The surface our nanobody covered was a stretch of beta strands, bordered by loops and helices that carry several acidic side chains. It belongs to a HicB family protein from a Verrucomicrobiaceae bacterium. Every structure and outcome we will discuss is a model's prediction, untested by experiment.

Here is the target: MVMKTYILIIEGDAVSGYSAYFPDVLGCVTAGDSLDEIRRLAAEALALHLEGDTAPPARSLAEILADPEVASDLDGSELYVPVAYDAEQFAAA

And here is the starting nanobody: QVQLVESGGGLVQVGGSLRLSCVVSGSIYNVYFMGWYRQAPGKRREMVADISNRGKTFYAGSVKGRFTISRDNAKKTSYLQMNNVKPEDTGVYYCRLTSYVTYWGQGTQVTVSS

Folding the sequences together gives this model.
């Protein structure tokens, strides 16, 4: 079993809607009307995005916030959610 | 009914520039991400660039510093400015739009020649 935890960055609010992305999984994005919905959809999007591929390195929140390419775009209103990924879930099938 | 139409593809010389456009038609209320993917012959489709509705931009490492994504919300259009193109940029470029579901365009061919 190889578990990785990717940090999901969520932006937006209940009025404008939520959007989210994984700094460490480029192109894996999702959106939703509630935080509960976006967390579920993000986990599904992550699993589908990585299906059959080598899971990229997962950085901690501290490492991500230290990356100037990520940090320069943050305005302090974002939410950060750890999302676990079992890198062996498709190998066992 | 939502459709994504890419334009601007074609032949470009190594070191040259090309601008791709993706126009969204139909009624869509919340366009959270607009982006571009590409697929070269014999390779998997890969992310090239993405832009959020708050203006945050994301680039694949292979295009960072050379490509710029932007969006015009009034025209429901995203743009990919490709500068200093390389032979490895050759492929079919697909527009992608994320709302509650993901929409894809039909693709436009970009061919980089020397």
């Amino acid at each position: 079993m190889v578990m990785k935890t990717y940090i999901l960055i969520i932006e937006g609010d209940a009025v404008s809607g939520y959007s989210a992305y994984f700094p460490d999984v480029l192109g894996c994005v999702t959106a939703g009307d509630s935080l509960d919905e976006i967390r579920r959809l993000a986990a599904e999007a992550l699993a589908l995005h990585l299906e059959g591929d080598t899971a990229p390195p997962a950085r901690s929140l501290a490492e991500i916030l230290a990356d100037p390419e990520v940090a320069s775009d943050l305005d302090g209103s974002e939410l950060y959610v750890p999302v676990a990924y079992d890198a062996e879930q498709f190998a066992a099938a | 009914q939502v459709q994504l139409v890419e334009s601007g593809g074609g032949l470009v010389q190594v070191g040259g520039s090309l601008r791709l456009s993706c126009v969204v038609s139909g009624s869509i209320y919340n366009v959270y991400f607009m982006g571009w993917y590409r697929q070269a012959p014999g390779k998997r489709r890969e992310m090239v660039a993405d832009i959020s509705n708050r203006g945050k931009t994301f680039y694949a490492g292979s295009v960072k510093g050379r490509f710029t994504i932007s969006r015009d919300n009034a025209k429901k259009t995203s743009y990919l400015q490709m500068n200093n193109v390389k032979p490895e940029d050759t492929g079919v470029y697909y527009c992608r739009l994320t709302s509650y579901v993901t929409y894809w365009g039909q693709g436009t061919q970009v061919t980089v020649s020397s």

We number each chain sequentially, without an antibody scheme. At the outset, the binder's CDR1 lay on target S19, V29 and A31, its CDR2 met E11 and Y21, and its CDR3 stretched from G27 to D33. Each step mutated the incumbent, meaning the best binder so far.

## Step 1: Y32, F33 and N53

We began with Y32->N and F33->W in CDR1, and N53->H in CDR2. The tyrosine had rested on target S19 and A31, and the phenylalanine on S19 and V29, while the asparagine grazed S19.

The trio was predicted to improve binding and became the incumbent. Tryptophan reached further, adding target Y21 and T30 and a hydrogen bond to the T30 backbone, while the other newcomers made little contact. Wider coverage of the strands plausibly helped, though the mutations share the credit.

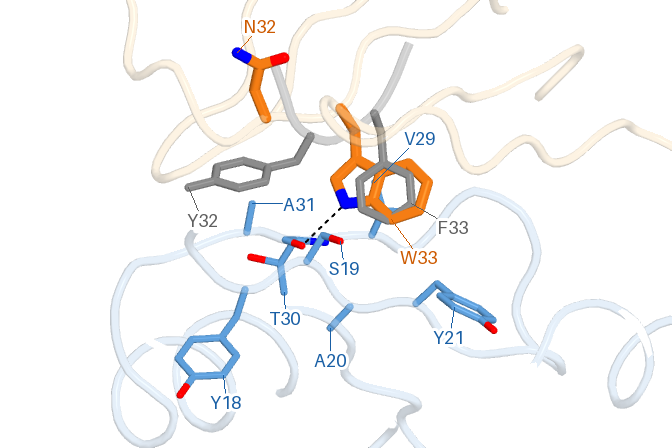
F33->W and Y32->N beside target S19, Y21, V29 and T30, with old side chains gray, new ones orange and target residues blue. These views use one predicted model apiece and draw its polar contacts as dashes; the text counts only contacts that most of the models share.

## Step 2: D50 and Y100

Next came D50->W in CDR2 and Y100->F in CDR3. The aspartate had skimmed target G27 and V29; the tyrosine lay against G32, E37 and L41.

This pair ranked far lower. Tryptophan pressed onto target G27 and V29, phenylalanine lost G32, and binder Y37 lost its hydrogen bond to the target backbone. Crowding near position 50 is one possible cause.

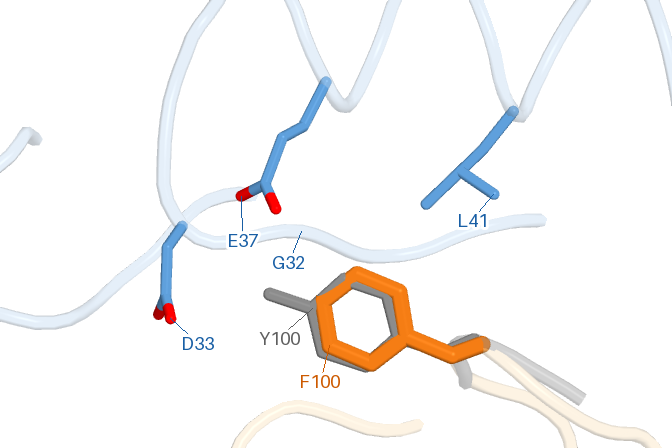
Y100->F with target G32, D33, E37 and L41.

## Step 3: H53, Y59 and Y100

H53->G and Y59->Q changed CDR2 residues that brushed target S16 and S19, and L26, respectively. Y100->W enlarged the ring facing target G32, E37 and L41.

Predicted binding hardly moved, so the incumbent stayed. Glycine made no lasting contact and tryptophan kept only target L41, but a new backbone hydrogen bond from binder S99 to target T30 may have compensated.

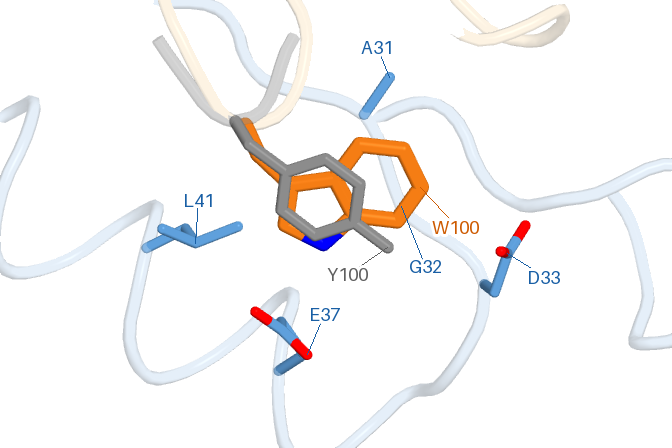
Y100->W near target G32, E37 and L41.

## Step 4: W33

W33->F, alone, restored the original ring where tryptophan had spanned target S19, Y21, V29 and T30.

The two ranked about level, and tryptophan remained. Phenylalanine covered the same residues plus target A20 without the backbone hydrogen bond, suggesting that packing mattered more than that bond.

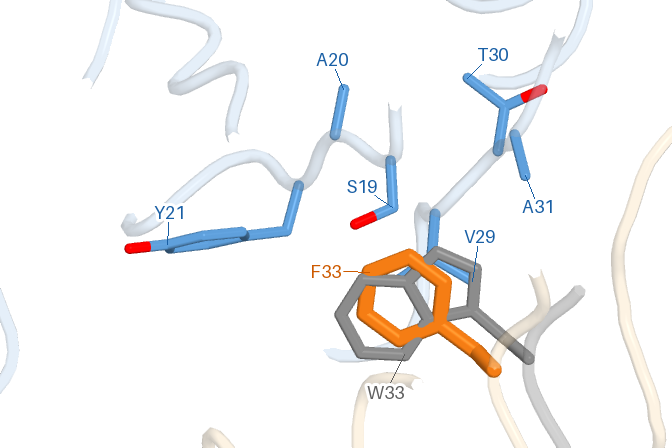
W33->F over target S19, A20, Y21, V29 and T30.

## Step 5: D50 and T98

D50->I replaced the aspartate at the fringe of target G27 and V29, and T98->V a CDR3 threonine resting on V29.

Together they were expected to enhance affinity, and both were carried forward. Their own partners were unchanged, but binder R54 gained a salt bridge to target E11, and binder F58 reached target L26. Valine resembles threonine with a methyl in place of the hydroxyl, which may better suit a nonpolar neighbour.

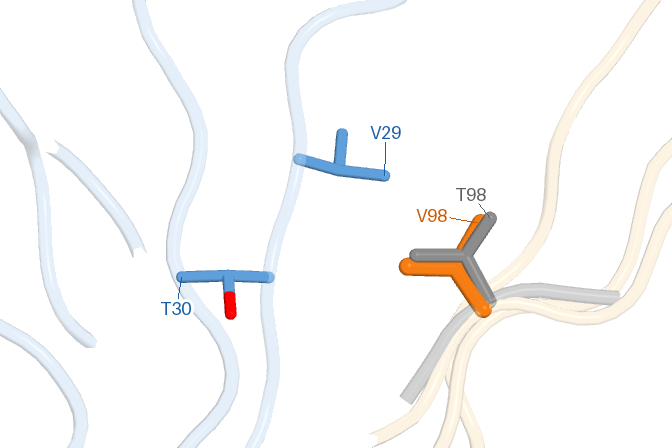
T98->V beside target V29 and T30.

## Step 6: I50

I50->T put a smaller, polar residue where isoleucine lightly touched target G27 and V29.

By the model, this variant was less likely to bind. Threonine grazed only V29, and the recently gained contacts with target E11 and L26 disappeared. With so little direct contact, the effect may have been indirect.

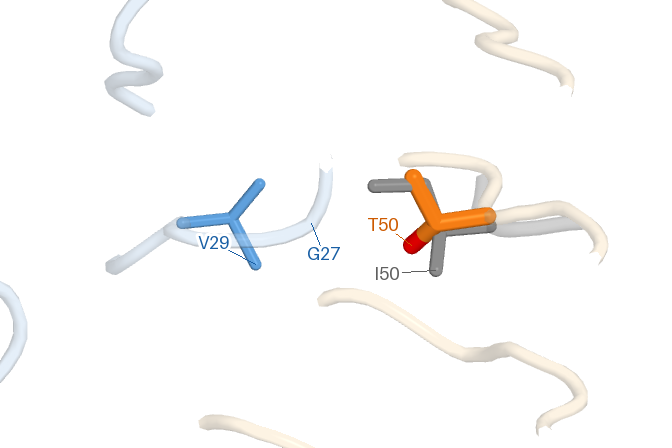
I50->T near target G27 and V29.

## Step 7: S52 and Y100

S52->N altered a CDR2 serine close to target S19. Y100->R replaced a tyrosine that now hydrogen-bonded to target E37 and leaned on L41.

The combination was predicted to impair binding. Yet asparagine hydrogen-bonded to target E11, and arginine formed salt bridges with D33 and E37. Packing on target G12, G17 and T30 was lost elsewhere, perhaps outweighing those gains.

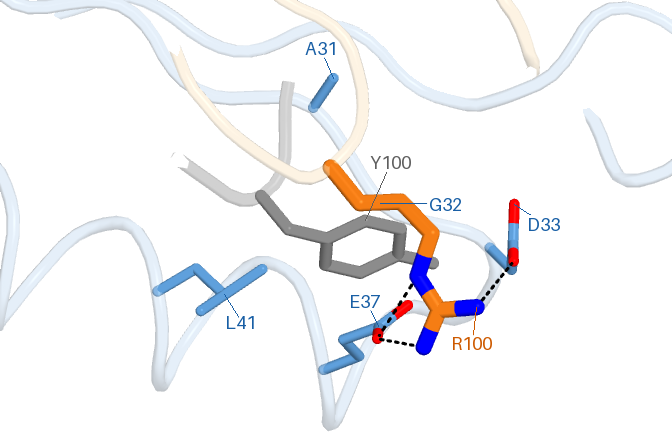
Y100->R with target D33, E37 and L41.

## Step 8: N32 and F58

N32->D added a charge just beside target A31, and F58->Y added a hydroxyl to the CDR2 ring lying on target Y21 and L26.

Expected affinity fell sharply. Tyrosine traded target L26 for D73, and salt bridges to target E11 and D73 vanished, although one formed with E78. Either that rearrangement or extra negative charge against an acidic target could have been responsible.

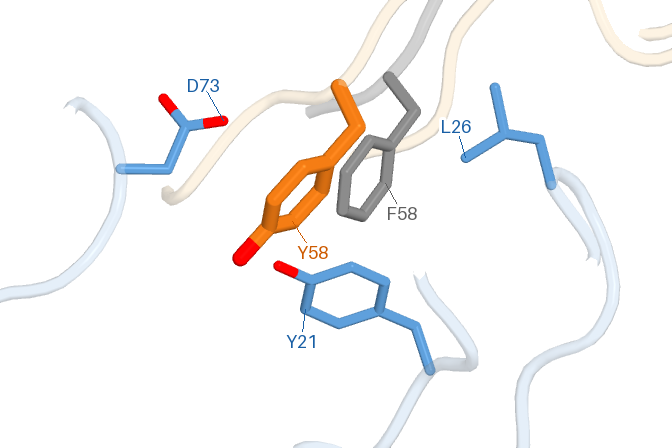
F58->Y among target Y21, L26 and D73.

## Step 9: W33, R54 and K56

W33->V shrank the side chain spanning the target's strands. R54->N and K56->N neutralized CDR2 residues paired with target E11 and D73, respectively.

This design ranked far lower, and the model could not place it reliably. We have no new contacts to read, but losing a broad ring and two positive charges at once probably cost too much.

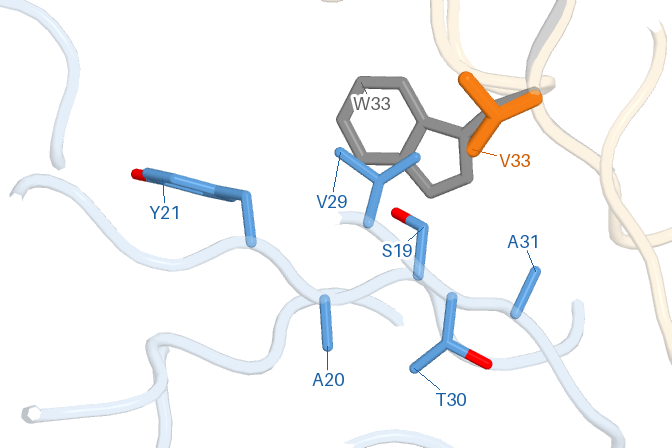
W33->V, laid onto the earlier design's pose, with target S19, Y21, V29 and T30.

## Step 10: Y29, I50 and Y100

Here we had Y29->F in CDR1, I50->F and Y100->I. The tyrosines had hydrogen-bonded to target D33 and E37, respectively, while isoleucine skimmed G27 and V29.

The model judged binding less likely. Binder F50 settled against target G27 and V29, but binder F29 lost steady contact and I100 made only glancing ones. Removing two hydrogen-bond donors from this acidic edge may have hurt.

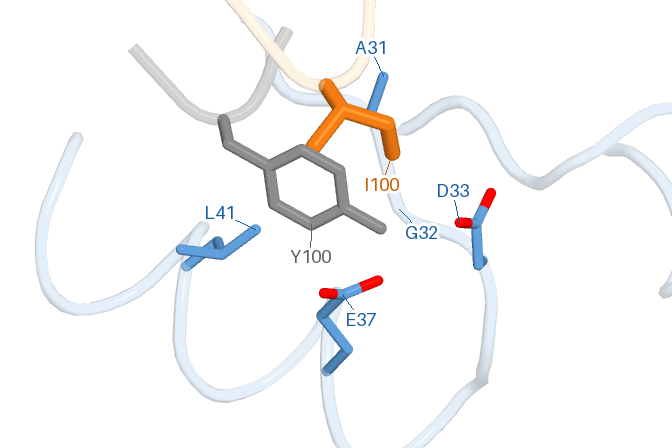
Y100->I near target G32, D33, E37 and L41.

## Step 11: Y59

Y59->F removed the hydroxyl from a residue that scarcely reached target L26.

Expected affinity was essentially unchanged, and the incumbent stood. Phenylalanine was equally peripheral, which presumably explains the indifference.

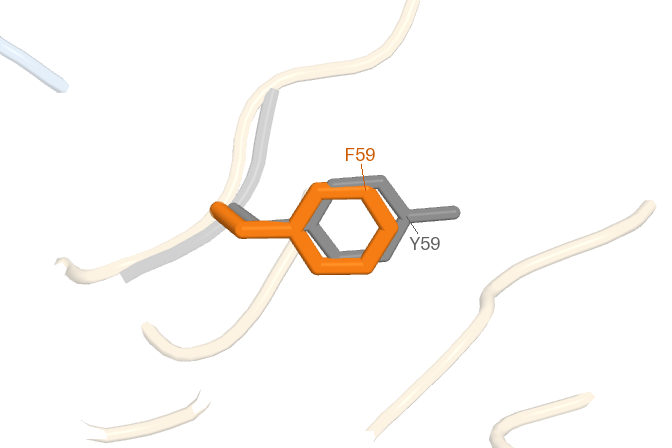
Y59->F, with no target residue close enough to be drawn.

## Step 12: W33, R54 and F58

W33->H, R54->K and F58->M came together. Tryptophan had covered the strands, arginine had engaged target E11, G12 and S16, and phenylalanine had sat on Y21 and L26.

The set was predicted to impair binding severely, and no dependable complex emerged. A smaller, more polar ring at 33 is a suspect, but we cannot separate the three.

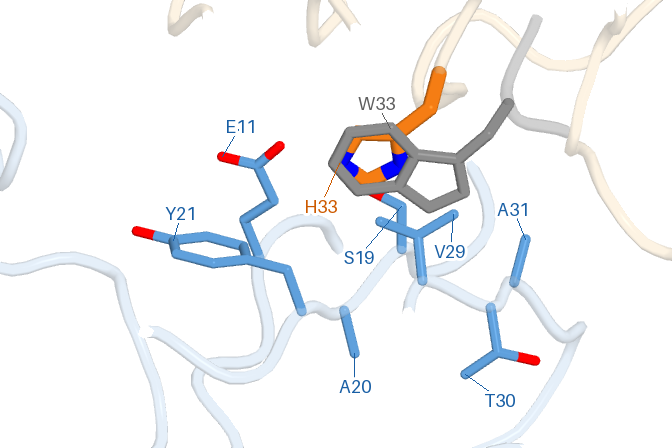
W33->H with target S19, Y21, V29 and T30.

## Step 13: V31, I50 and Y100

V31->A trimmed a CDR1 residue lying on target G17, A31 and G32. I50->D restored aspartate near target G27 and V29, and Y100->R again replaced the tyrosine on E37 and L41.

This design ranked higher and took over as incumbent. Arginine bridged to target D33 and E37, alanine kept G17, and aspartate stayed marginal. Binder N30 also gained a hydrogen bond to the backbone of target S16. The same salt bridges had appeared in step 7, so the accompanying mutations apparently tipped the balance.

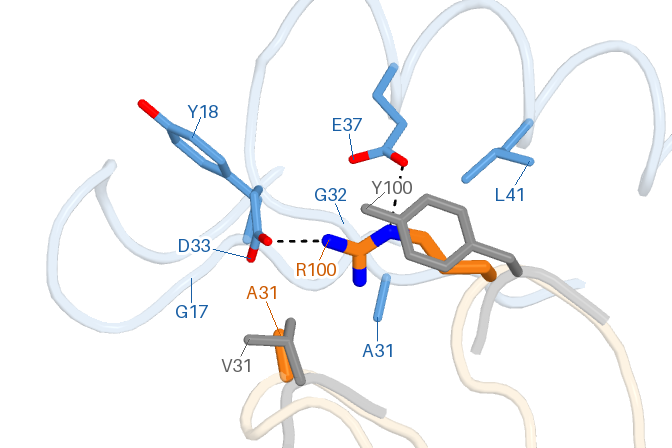
Y100->R and V31->A with target G17, G32, D33 and E37.

## Step 14: W33, R96 and R100

W33->M and, in CDR3, R96->F replaced residues hydrogen-bonded to the target backbone at T30 and G27, respectively. R100->Y removed the charge facing target D33 and E37.

By the model, binding became far less likely. Tyrosine made plenty of contacts, including hydrogen bonds to target A31 and D33, but methionine held only S19 and V29, and phenylalanine merely brushed V29. Gains at the edge seemingly could not repay losses at the centre.

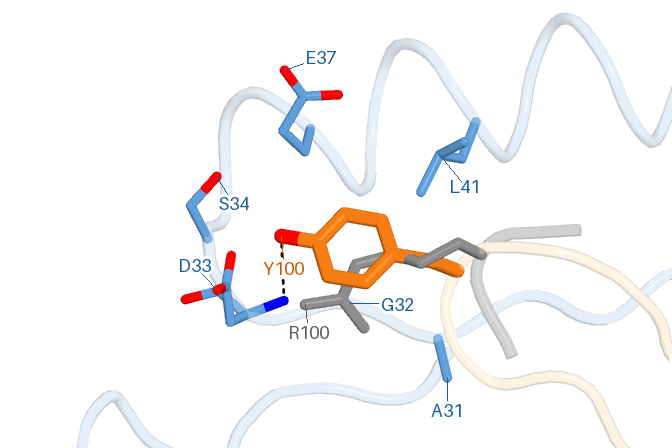
R100->Y beside target A31, G32, D33, E37 and L41.

## Step 15: F58

F58->L exchanged the ring resting on target Y21 for a branched aliphatic chain.

This single mutation was predicted to improve binding, and it was kept. Leucine still lay on Y21, while binder K56 lost a salt bridge to target E11. Leucine may fit more comfortably, but the contacts do not explain the gain.

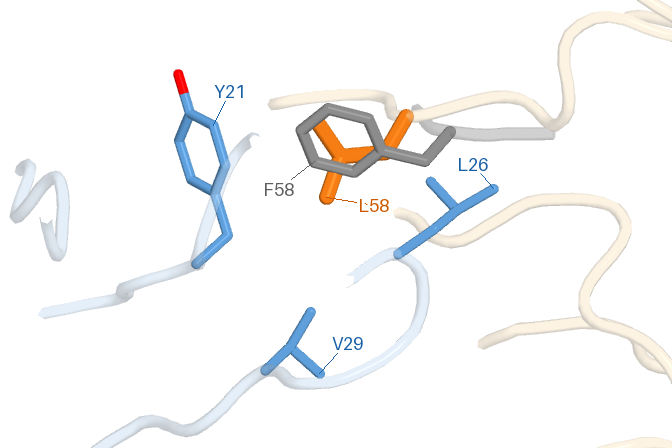
F58->L near target Y21, L26 and V29.

## Step 16: K56, L58 and Y59

K56->Q, L58->M and Y59->V all fell in CDR2. Lysine had touched target E11 and Y21 and paired with D73, leucine lay on Y21, and tyrosine grazed L26.

These were expected to reduce affinity. Glutamine hydrogen-bonded to target E11 and S19, methionine added L26, and valine lost contact. The new interactions may have been poor substitutes for lysine's charge and its hold on target Y21.

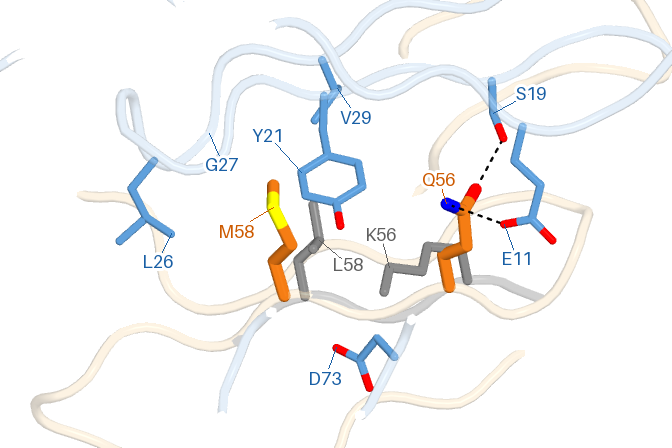
K56->Q and L58->M with target E11, S19, Y21, L26 and D73.

## Step 17: W33

W33->Y changed the ring covering target S19, A20, Y21, V29 and T30.

The variant ranked lower. Tyrosine lost target Y21 and T30, and binder K56 lost its hydrogen bond to Y21. Since phenylalanine had been tolerated in an earlier incumbent, the hydroxyl seems a likelier problem than the smaller ring.

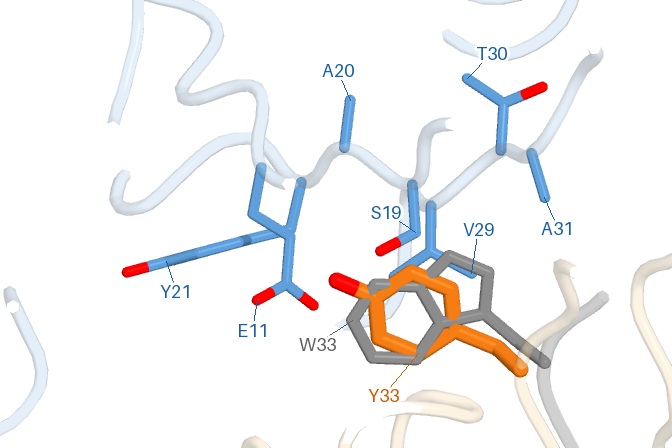
W33->Y over target S19, A20, Y21, V29 and T30.

## The design and its target

The best design came from step 15 and ranked far higher than the start. It carried V31->A, Y32->N, F33->W, N53->H, F58->L, T98->V and Y100->R.

Here is its sequence: QVQLVESGGGLVQVGGSLRLSCVVSGSIYNANWMGWYRQAPGKRREMVADISHRGKTLYAGSVKGRFTISRDNAKKTSYLQMNNVKPEDTGVYYCRLVSRVTYWGQGTQVTVSS

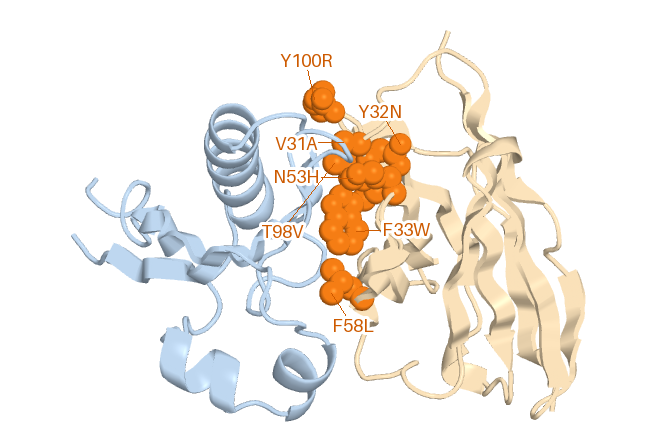
The final complex, with the target pale blue, the binder pale orange and side chains that differ from the start as orange spheres.

So what does this target want? At the centre, the predictions favored nonpolar packing: tryptophan or phenylalanine at binder position 33 across the strands, leucine at 58 on target Y21, and valine at 98 on target V29. Only the leucine's predicted gain was isolated by a single mutation.

Around that centre, they favored positive charges facing acids, with binder K56 meeting target D73 and, in the right company, binder R100 meeting target D33 and E37. The binder's framework residues R44 and K64, never varied, paired with target D53 and E69. Hydrogen bonds to the target backbone completed the interface, from binder R96 to G27 and from binder N30 and H53 to S16.

The predictions argued against tyrosine at 33 and against threonine in place of isoleucine at 50. Less certainly, because these mutations came in groups, they disfavored valine, histidine or methionine at 33, bulky rings at 50, D32 together with Y58, and removing the binder's charges at 54, 56 or 96. And new contacts alone were a poor guide, since several designs gained them and still ranked lower.